Side-chain swaps in a minibinder against a CheX-like domain

The binder covers a patch of helix and adjoining loop on a chemotaxis phosphatase CheX-like domain-containing protein from a Phycisphaerales bacterium, where nonpolar side chains lie among acidic ones. All structures here are computed, and each effect on binding is an estimate drawn from those models rather than a measurement.

Target sequence: MKPIDADTLSQMTISMLERTAMVLAEPAPPDATLPSPSHFARIVYSGPSSGSITLAASEGFLRELASSLLGVEPTEVTIESHGHDALREMANIVGGSVLLALAGDQCEYSLGLPALIPAADATSNPTSAHAECAVSTESGLLRVQWKDTPKAKAA

Starting binder, 84 residues: MSIFEKLIIQFLETAVEVAKKGYITKEELLEAIRFLKKLIQENNKKIREEGPSEETKRIEKIQEIFFVILLELFDLYHERKRNQ

This is the structural model for those sequences.
Amino acid sequence: MKPIDADTLSQMTISMLERTAMVLAEPAPPDATLPSPSHFARIVYSGPSSGSITLAASEGFLRELASSLLGVEPTEVTIESHGHDALREMANIVGGSVLLALAGDQCEYSLGLPALIPAADATSNPTSAHAECAVSTESGLLRVQWKDTPKAKAA
Amino acid sequence: MSIFEKLIIQFLETAVEVAKKGYITKEELLEAIRFLKKLIQENNKKIREEGPSEETKRIEKIQEIFFVILLELFDLYHERKRNQ
Repeated sequence: MKPIDADTLSQMTISMLERTAMVLAEPAPPDATLPSPSHFARIVYSGPSSGSITLAASEGFLRELASSLLGVEPTEVTIESHGHDALREMANIVGGSVLLALAGDQCEYSLGLPALIPAADATSNPTSAHAECAVSTESGLLRVQWKDTPKAKAA
Repeated sequence: MSIFEKLIIQFLETAVEVAKKGYITKEELLEAIRFLKKLIQENNKKIREEGPSEETKRIEKIQEIFFVILLELFDLYHERKRNQ
């Protein structure tokens, strides 16, 4: 079982961007600031533990990602359709990669559907397990936050 | 595979080999990456627009080769940045 620290999360994210979307990426300083406007997606999971992966993206990143995934020119990308779809898809991809790392060969996790969230929800309180990274691409910046909460929910 | 496509693949494989030996600049490597990405994107657009056919099946096989080369170029680019 491997811990997921900031470096591991960064390398997982870079690997997914490169292998699934042909987006060349590299680590950015962990305190890198997203230019405005920025967009947020979250995917949640449950199982032996519960948690979430939150992606925060600049519009330049979204144009680059959507262009690669959809085959349209970056200047023809509409953020509210192409960009948001691409961000949700990347949240699903990164979320799946995180779950594979947590579960190994045996996966009792359930991965929810990715959703766009307001900026205020993306910056809510930290949990007991946490990793965060930033990656840069030719056209933009992506921040990724992973939170894992012990299964303590009373039903 | 057309003669044209074979020449492109030979060029890209040569670029990989010379990059491994340090004979091209980081900027030239990035230019090769951009060139290959554009080829892949143009082919993906063609496959999407034309739908299944013998021609798009042929192009899909070429895309597999291009994608492998692209990932190798990405790896080489990262090795160069780490060493410079």

The binder meets the target with its second and third helices. Each candidate carries swaps in the binder and is compared with the baseline, the best design up to that point.

The first candidate is L70A+K81L, in the third helix. Binder L70 rests on target M22, and K81 forms a salt bridge with target E26. The pair is predicted to be deleterious. Alanine only grazes M22, while leucine stays against E26 without the charge pairing. Either loss could be responsible.

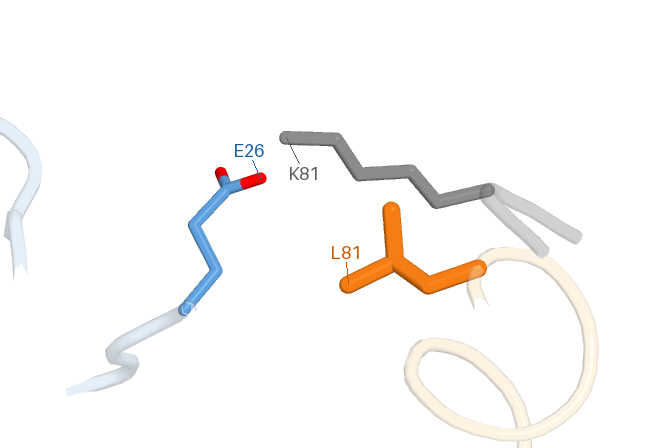
K81L beside target E26, with the old side chain in gray, the new one in orange and the target's residues in blue. These views use one predicted model apiece and draw its polar contacts as dashes; some don't hold up in repeat predictions, and the text doesn't count them.

F74V+Y77L replaces two rings in the same helix: F74 lies against target E18, M22 and L24, and Y77 against L24. This candidate is predicted to be strongly deleterious, and no reliable bound arrangement emerges. The smaller side chains probably leave this largely nonpolar patch poorly covered.

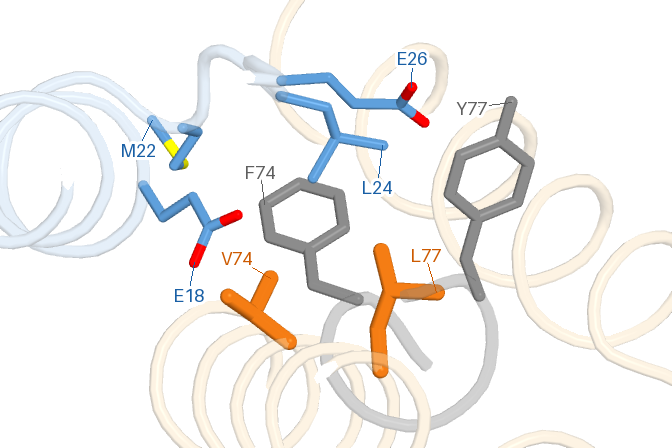
F74V+Y77L with target E18, M22, L24 and E26.

In L30V+F67I, the second-helix leucine only brushes target L24, whereas the third-helix phenylalanine contacts target R19 and M22. The predicted effect is deleterious. Neither new residue keeps a lasting contact, suggesting that these shorter, branched side chains fall short of the surface.

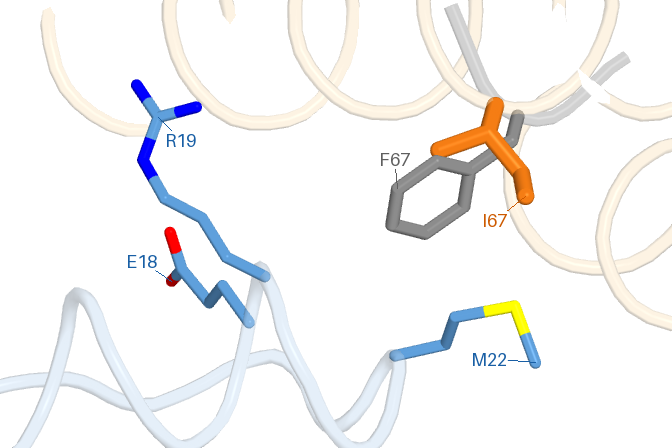
F67I with target E18, R19 and M22.

L71V shortens a binder side chain that leans on target R19. The swap is predicted to be neutral. Valine scarcely reaches R19, and at target E26 a hydrogen bond from binder Y77 appears as the K81 contacts vanish. Close packing at position 71 seems dispensable.

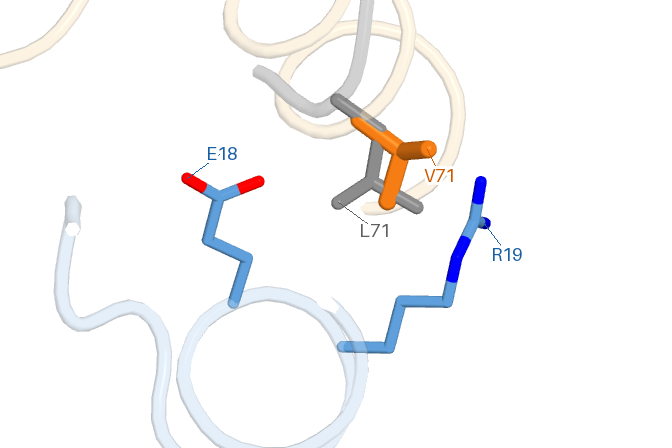
L71V with target E18 and R19.

R34K alters the second-helix residue that forms a salt bridge with target E138. The prediction is again neutral. Lysine keeps the bridge, so either positive side chain appears to serve.

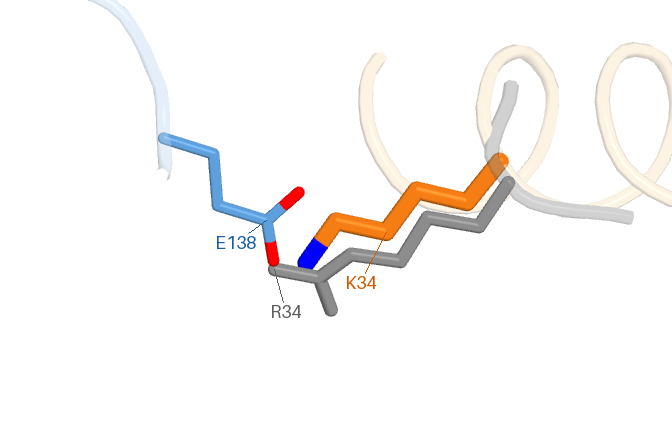
R34K with target E138.

R48Q+F74W changes a second-helix arginine that skims target G71, along with the ring on target E18, M22 and L24. Together they are predicted to be strongly deleterious. The model finds no dependable placement for the binder, so no contacts are available to apportion the effect.

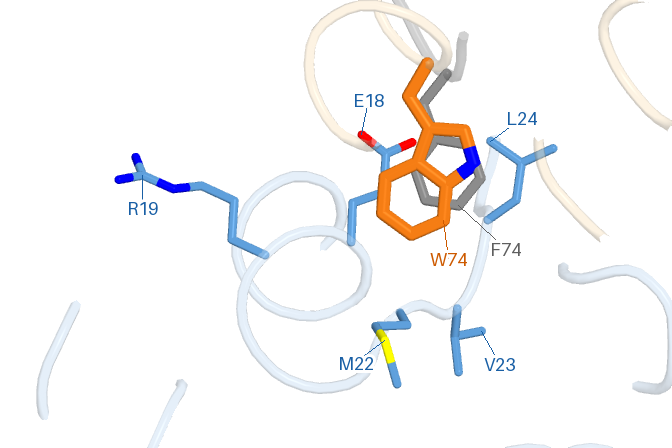
F74W with target E18, R19, M22, V23 and L24.

Q41R+L71Q replaces a second-helix glutamine in faint contact with target M22, S67 and S68, and the leucine on target R19. The combination is predicted to be neutral. R41 reaches target G71, V72 and E73, forming a salt bridge with the last, and Q71 hydrogen-bonds to the backbone of target E18. Binder K37, however, stops packing against M22. The added polar contacts may only repay the cost of shedding water.

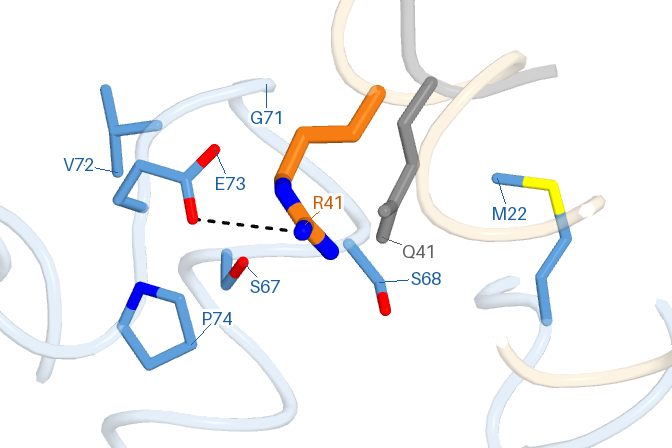
Q41R with target M22, S67, S68, G71, V72 and E73.

L71D+F74M changes that same leucine and the neighboring ring on target E18, M22 and L24. A strongly deleterious effect is predicted. Methionine retains the ring's partners, but aspartate hardly meets R19, and binder H78 loses its hydrogen bond to the backbone of target A25. A flexible chain may brace the site less well than a ring, or the new acid may be unwelcome near target E18.

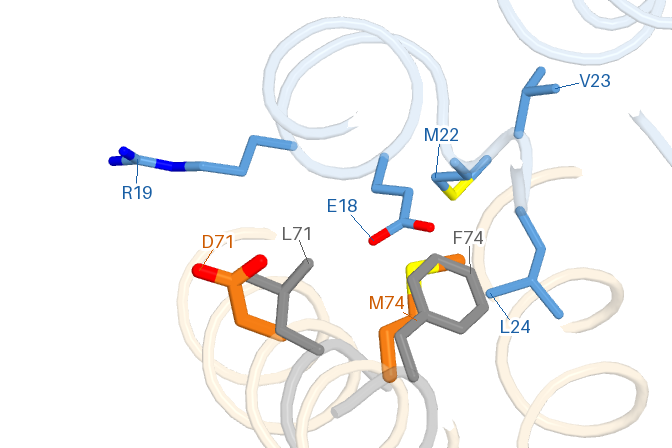
L71D+F74M with target E18, R19, M22, V23 and L24.

F74W+K81E enlarges the ring at 74 and reverses the charge that pairs with target E26. It is predicted to be strongly deleterious, with no trustworthy docked structure. Repulsion from E26 and crowding by tryptophan are both plausible.

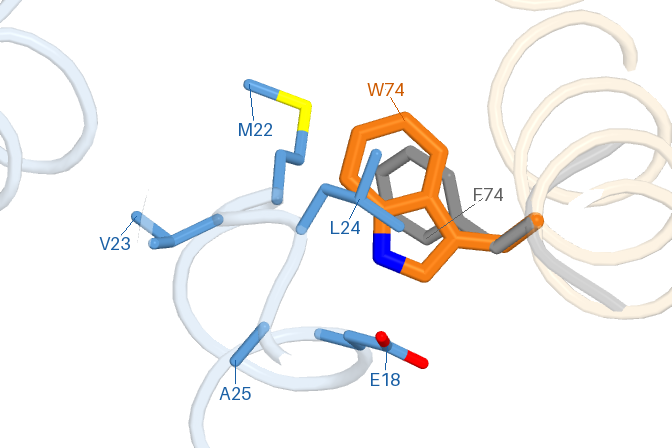
F74W, laid onto the earlier design's pose, with target E18, M22, V23, L24 and A25.

The next candidate carries F74W alone, at the site bounded by target E18, M22 and L24. This swap is predicted to be strongly deleterious, and the binder again has no reliable placement. Tryptophan, probably too bulky here, is thus enough to explain both earlier pairs containing it, leaving the effects of R48Q and K81E unknown.

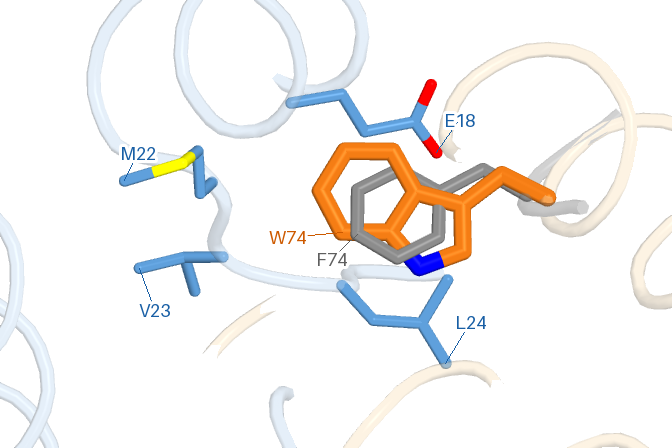
F74W with target E18, M22, V23 and L24.

K37M+K45S removes two lysines from the second helix. K37 lies against target M22 and hydrogen-bonds to its backbone, while K45 has no regular partner. The predicted result is strongly deleterious, without a credible complex. Methionine cannot supply that hydrogen bond, which makes K37M the likelier cause, although it is not tested alone.

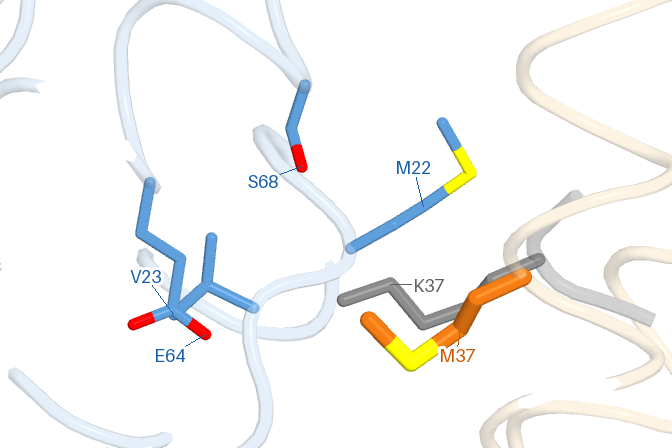
K37M with target M22, V23, E64 and S68.

Q41L changes the glutamine that lightly touches target M22, S67 and S68. It is predicted to be beneficial and becomes the baseline. Leucine settles against M22, and binder K37 gains a hydrogen bond to S68. A nonpolar side chain probably suits the methionine's edge better than glutamine or the arginine tried earlier.

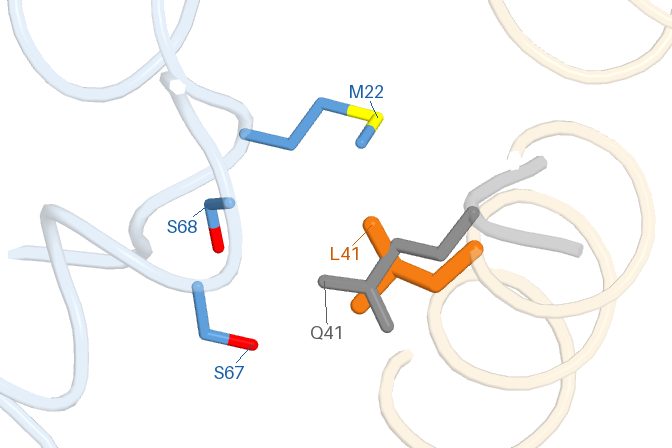
Q41L with target M22, S67 and S68.

H78I replaces a third-helix histidine that hydrogen-bonds to target E18 and the backbone of target A25. On its own, the swap is predicted to be strongly deleterious. Isoleucine contacts target L24 but forms neither bond, and binder D75 now sits close to the like-charged E18. Nonpolar contact appears to be a poor substitute for these polar links.

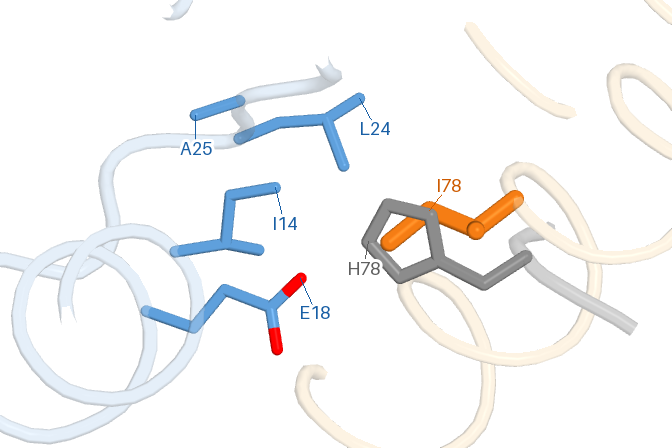
H78I with target I14, E18, L24 and A25.

L7D+N44M changes residues in the first and second helices, neither in steady contact with the target. The pair is predicted to be beneficial and joins Q41L in the baseline. D7 remains off the interface, M44 lies against target G71, and binder R48 gains a hydrogen bond to the backbone of target L70. Glycine leaves backbone exposed for a long side chain to cover, which may explain the gain, though the swaps are not separated.

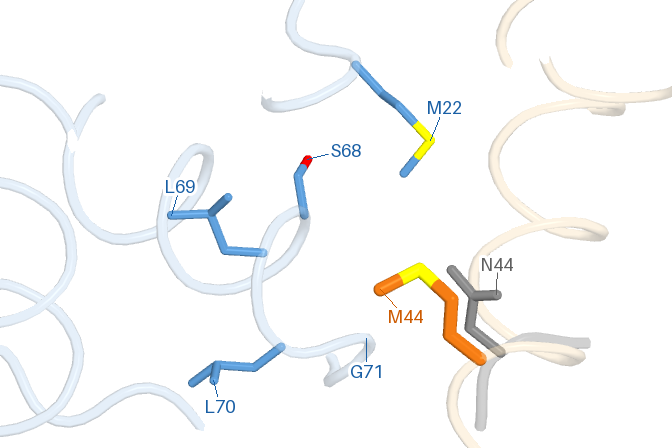
N44M with target M22, S68, L69, L70 and G71.

K26E+F67R changes a second-helix lysine away from the interface and the ring on target R19 and M22. This candidate is predicted to be beneficial, and both swaps are carried forward. Binder E26 makes no lasting contact, R67 touches only M22, and binder K37 loses its packing there. Unlike the earlier isoleucine, arginine reaches the methionine, but the contacts do not explain the improvement.

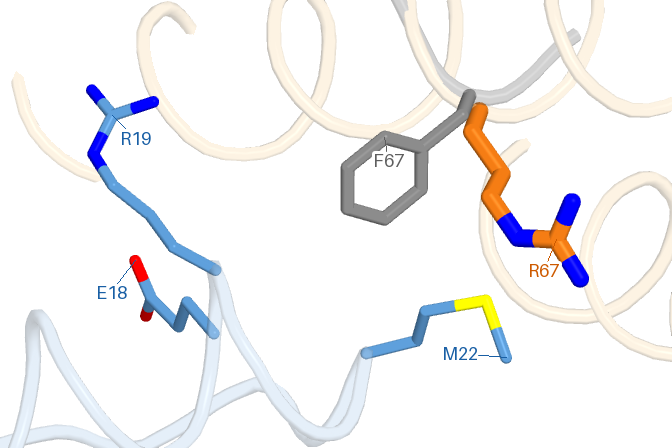
F67R with target E18, R19 and M22.

L71F+F74Y alters the leucine on target R19 and the ring that now spans target E18, M22, V23 and L24. The net effect is predicted to be neutral, so the baseline stands. F71 stays on R19. Y74 keeps most of the packing and hydrogen-bonds to the M22 backbone, while binder H78 loses its bond to target A25. Tyrosine probably fits because it preserves the flat, six-membered ring.

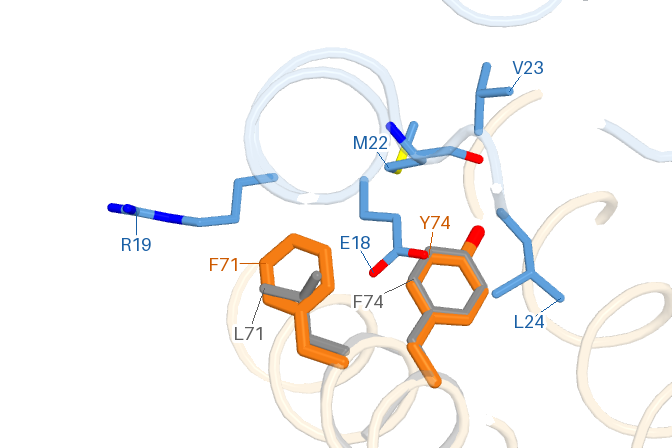
L71F+F74Y with target E18, R19, M22, V23 and L24.

L70M+F74Q replaces the binder leucine on target M22 and the same ring. The pair is predicted to be strongly deleterious. M70 still meets M22, but Q74 engages only target E18, including a hydrogen bond to its backbone. Uncovering the nonpolar stretch from M22 to L24 is the likely cost.

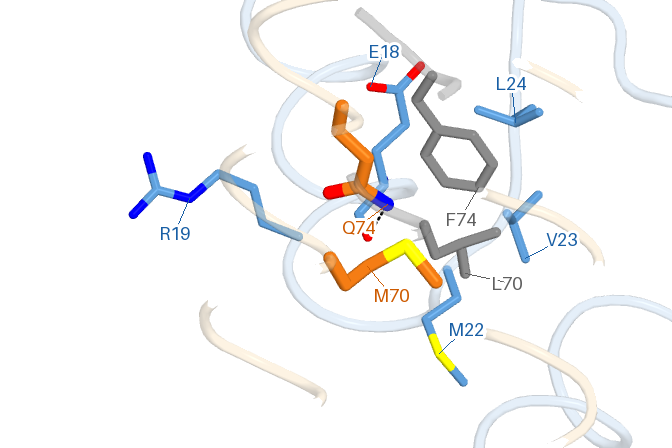
L70M+F74Q with target E18, R19, M22, V23 and L24.

R48Y+R67H changes the arginine now hydrogen-bonded to the backbone of target L70 and G71, and the one resting on target M22. A deleterious effect is predicted. Histidine keeps the M22 contact, but Y48 has no stable partner and binder M44 leaves G71. Losing arginine's hold on the backbone is the more probable cause.

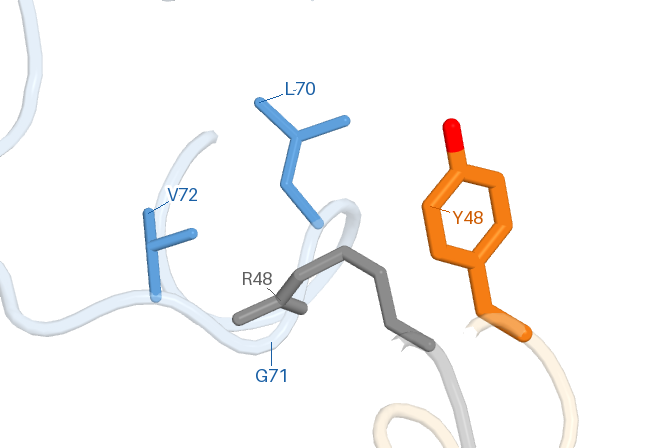
R48Y with target L70, G71 and V72.

The best design overall carries L7D+K26E+Q41L+N44M+F67R. It is predicted to bind far better than the starting binder, and its interface is modelled with confidence.

Final sequence: MSIFEKDIIQFLETAVEVAKKGYITEEELLEAIRFLKKLILENMKKIREEGPSEETKRIEKIQEIFRVILLELFDLYHERKRNQ

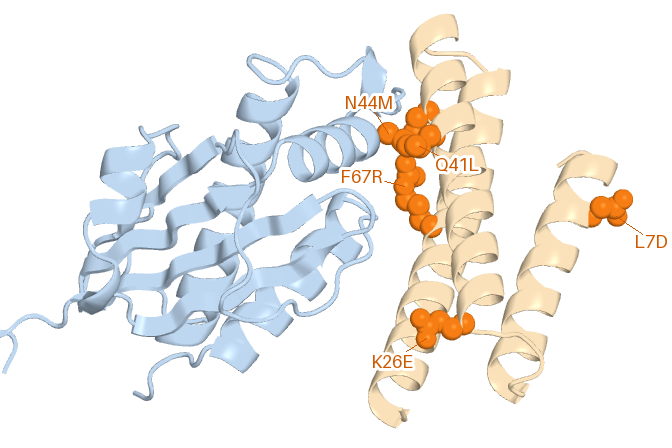
The final complex, with the target in pale blue, the binder in pale orange and the side chains that differ from the start as orange spheres.

The predictions favor a binder that covers target M22 through L24 and hydrogen-bonds to the surrounding surface. Binder position 74 calls for phenylalanine, with tyrosine apparently tolerated, flanked by I40, L70 and R67 on target M22 and by Y77 on target L24 and E26. Leucine is favored at 41, although its own contact with M22 does not persist in the final model. The polar anchors are binder H78 at target E18 and A25, K37 at target M22 and S68, and R48 at the backbone of target L70 and G71, with M44 covering that glycine. Position 34 accepts either arginine or lysine opposite target E138, and position 71 tolerates varied uncharged side chains.

The clearest swaps to avoid are tryptophan at 74 and isoleucine at 78. On the weaker evidence of paired swaps, the predictions also disfavor non-aromatic residues at 74, short side chains at 67 and 70, an acid at 71, and removal of the hydrogen-bond donors at 37 and 48.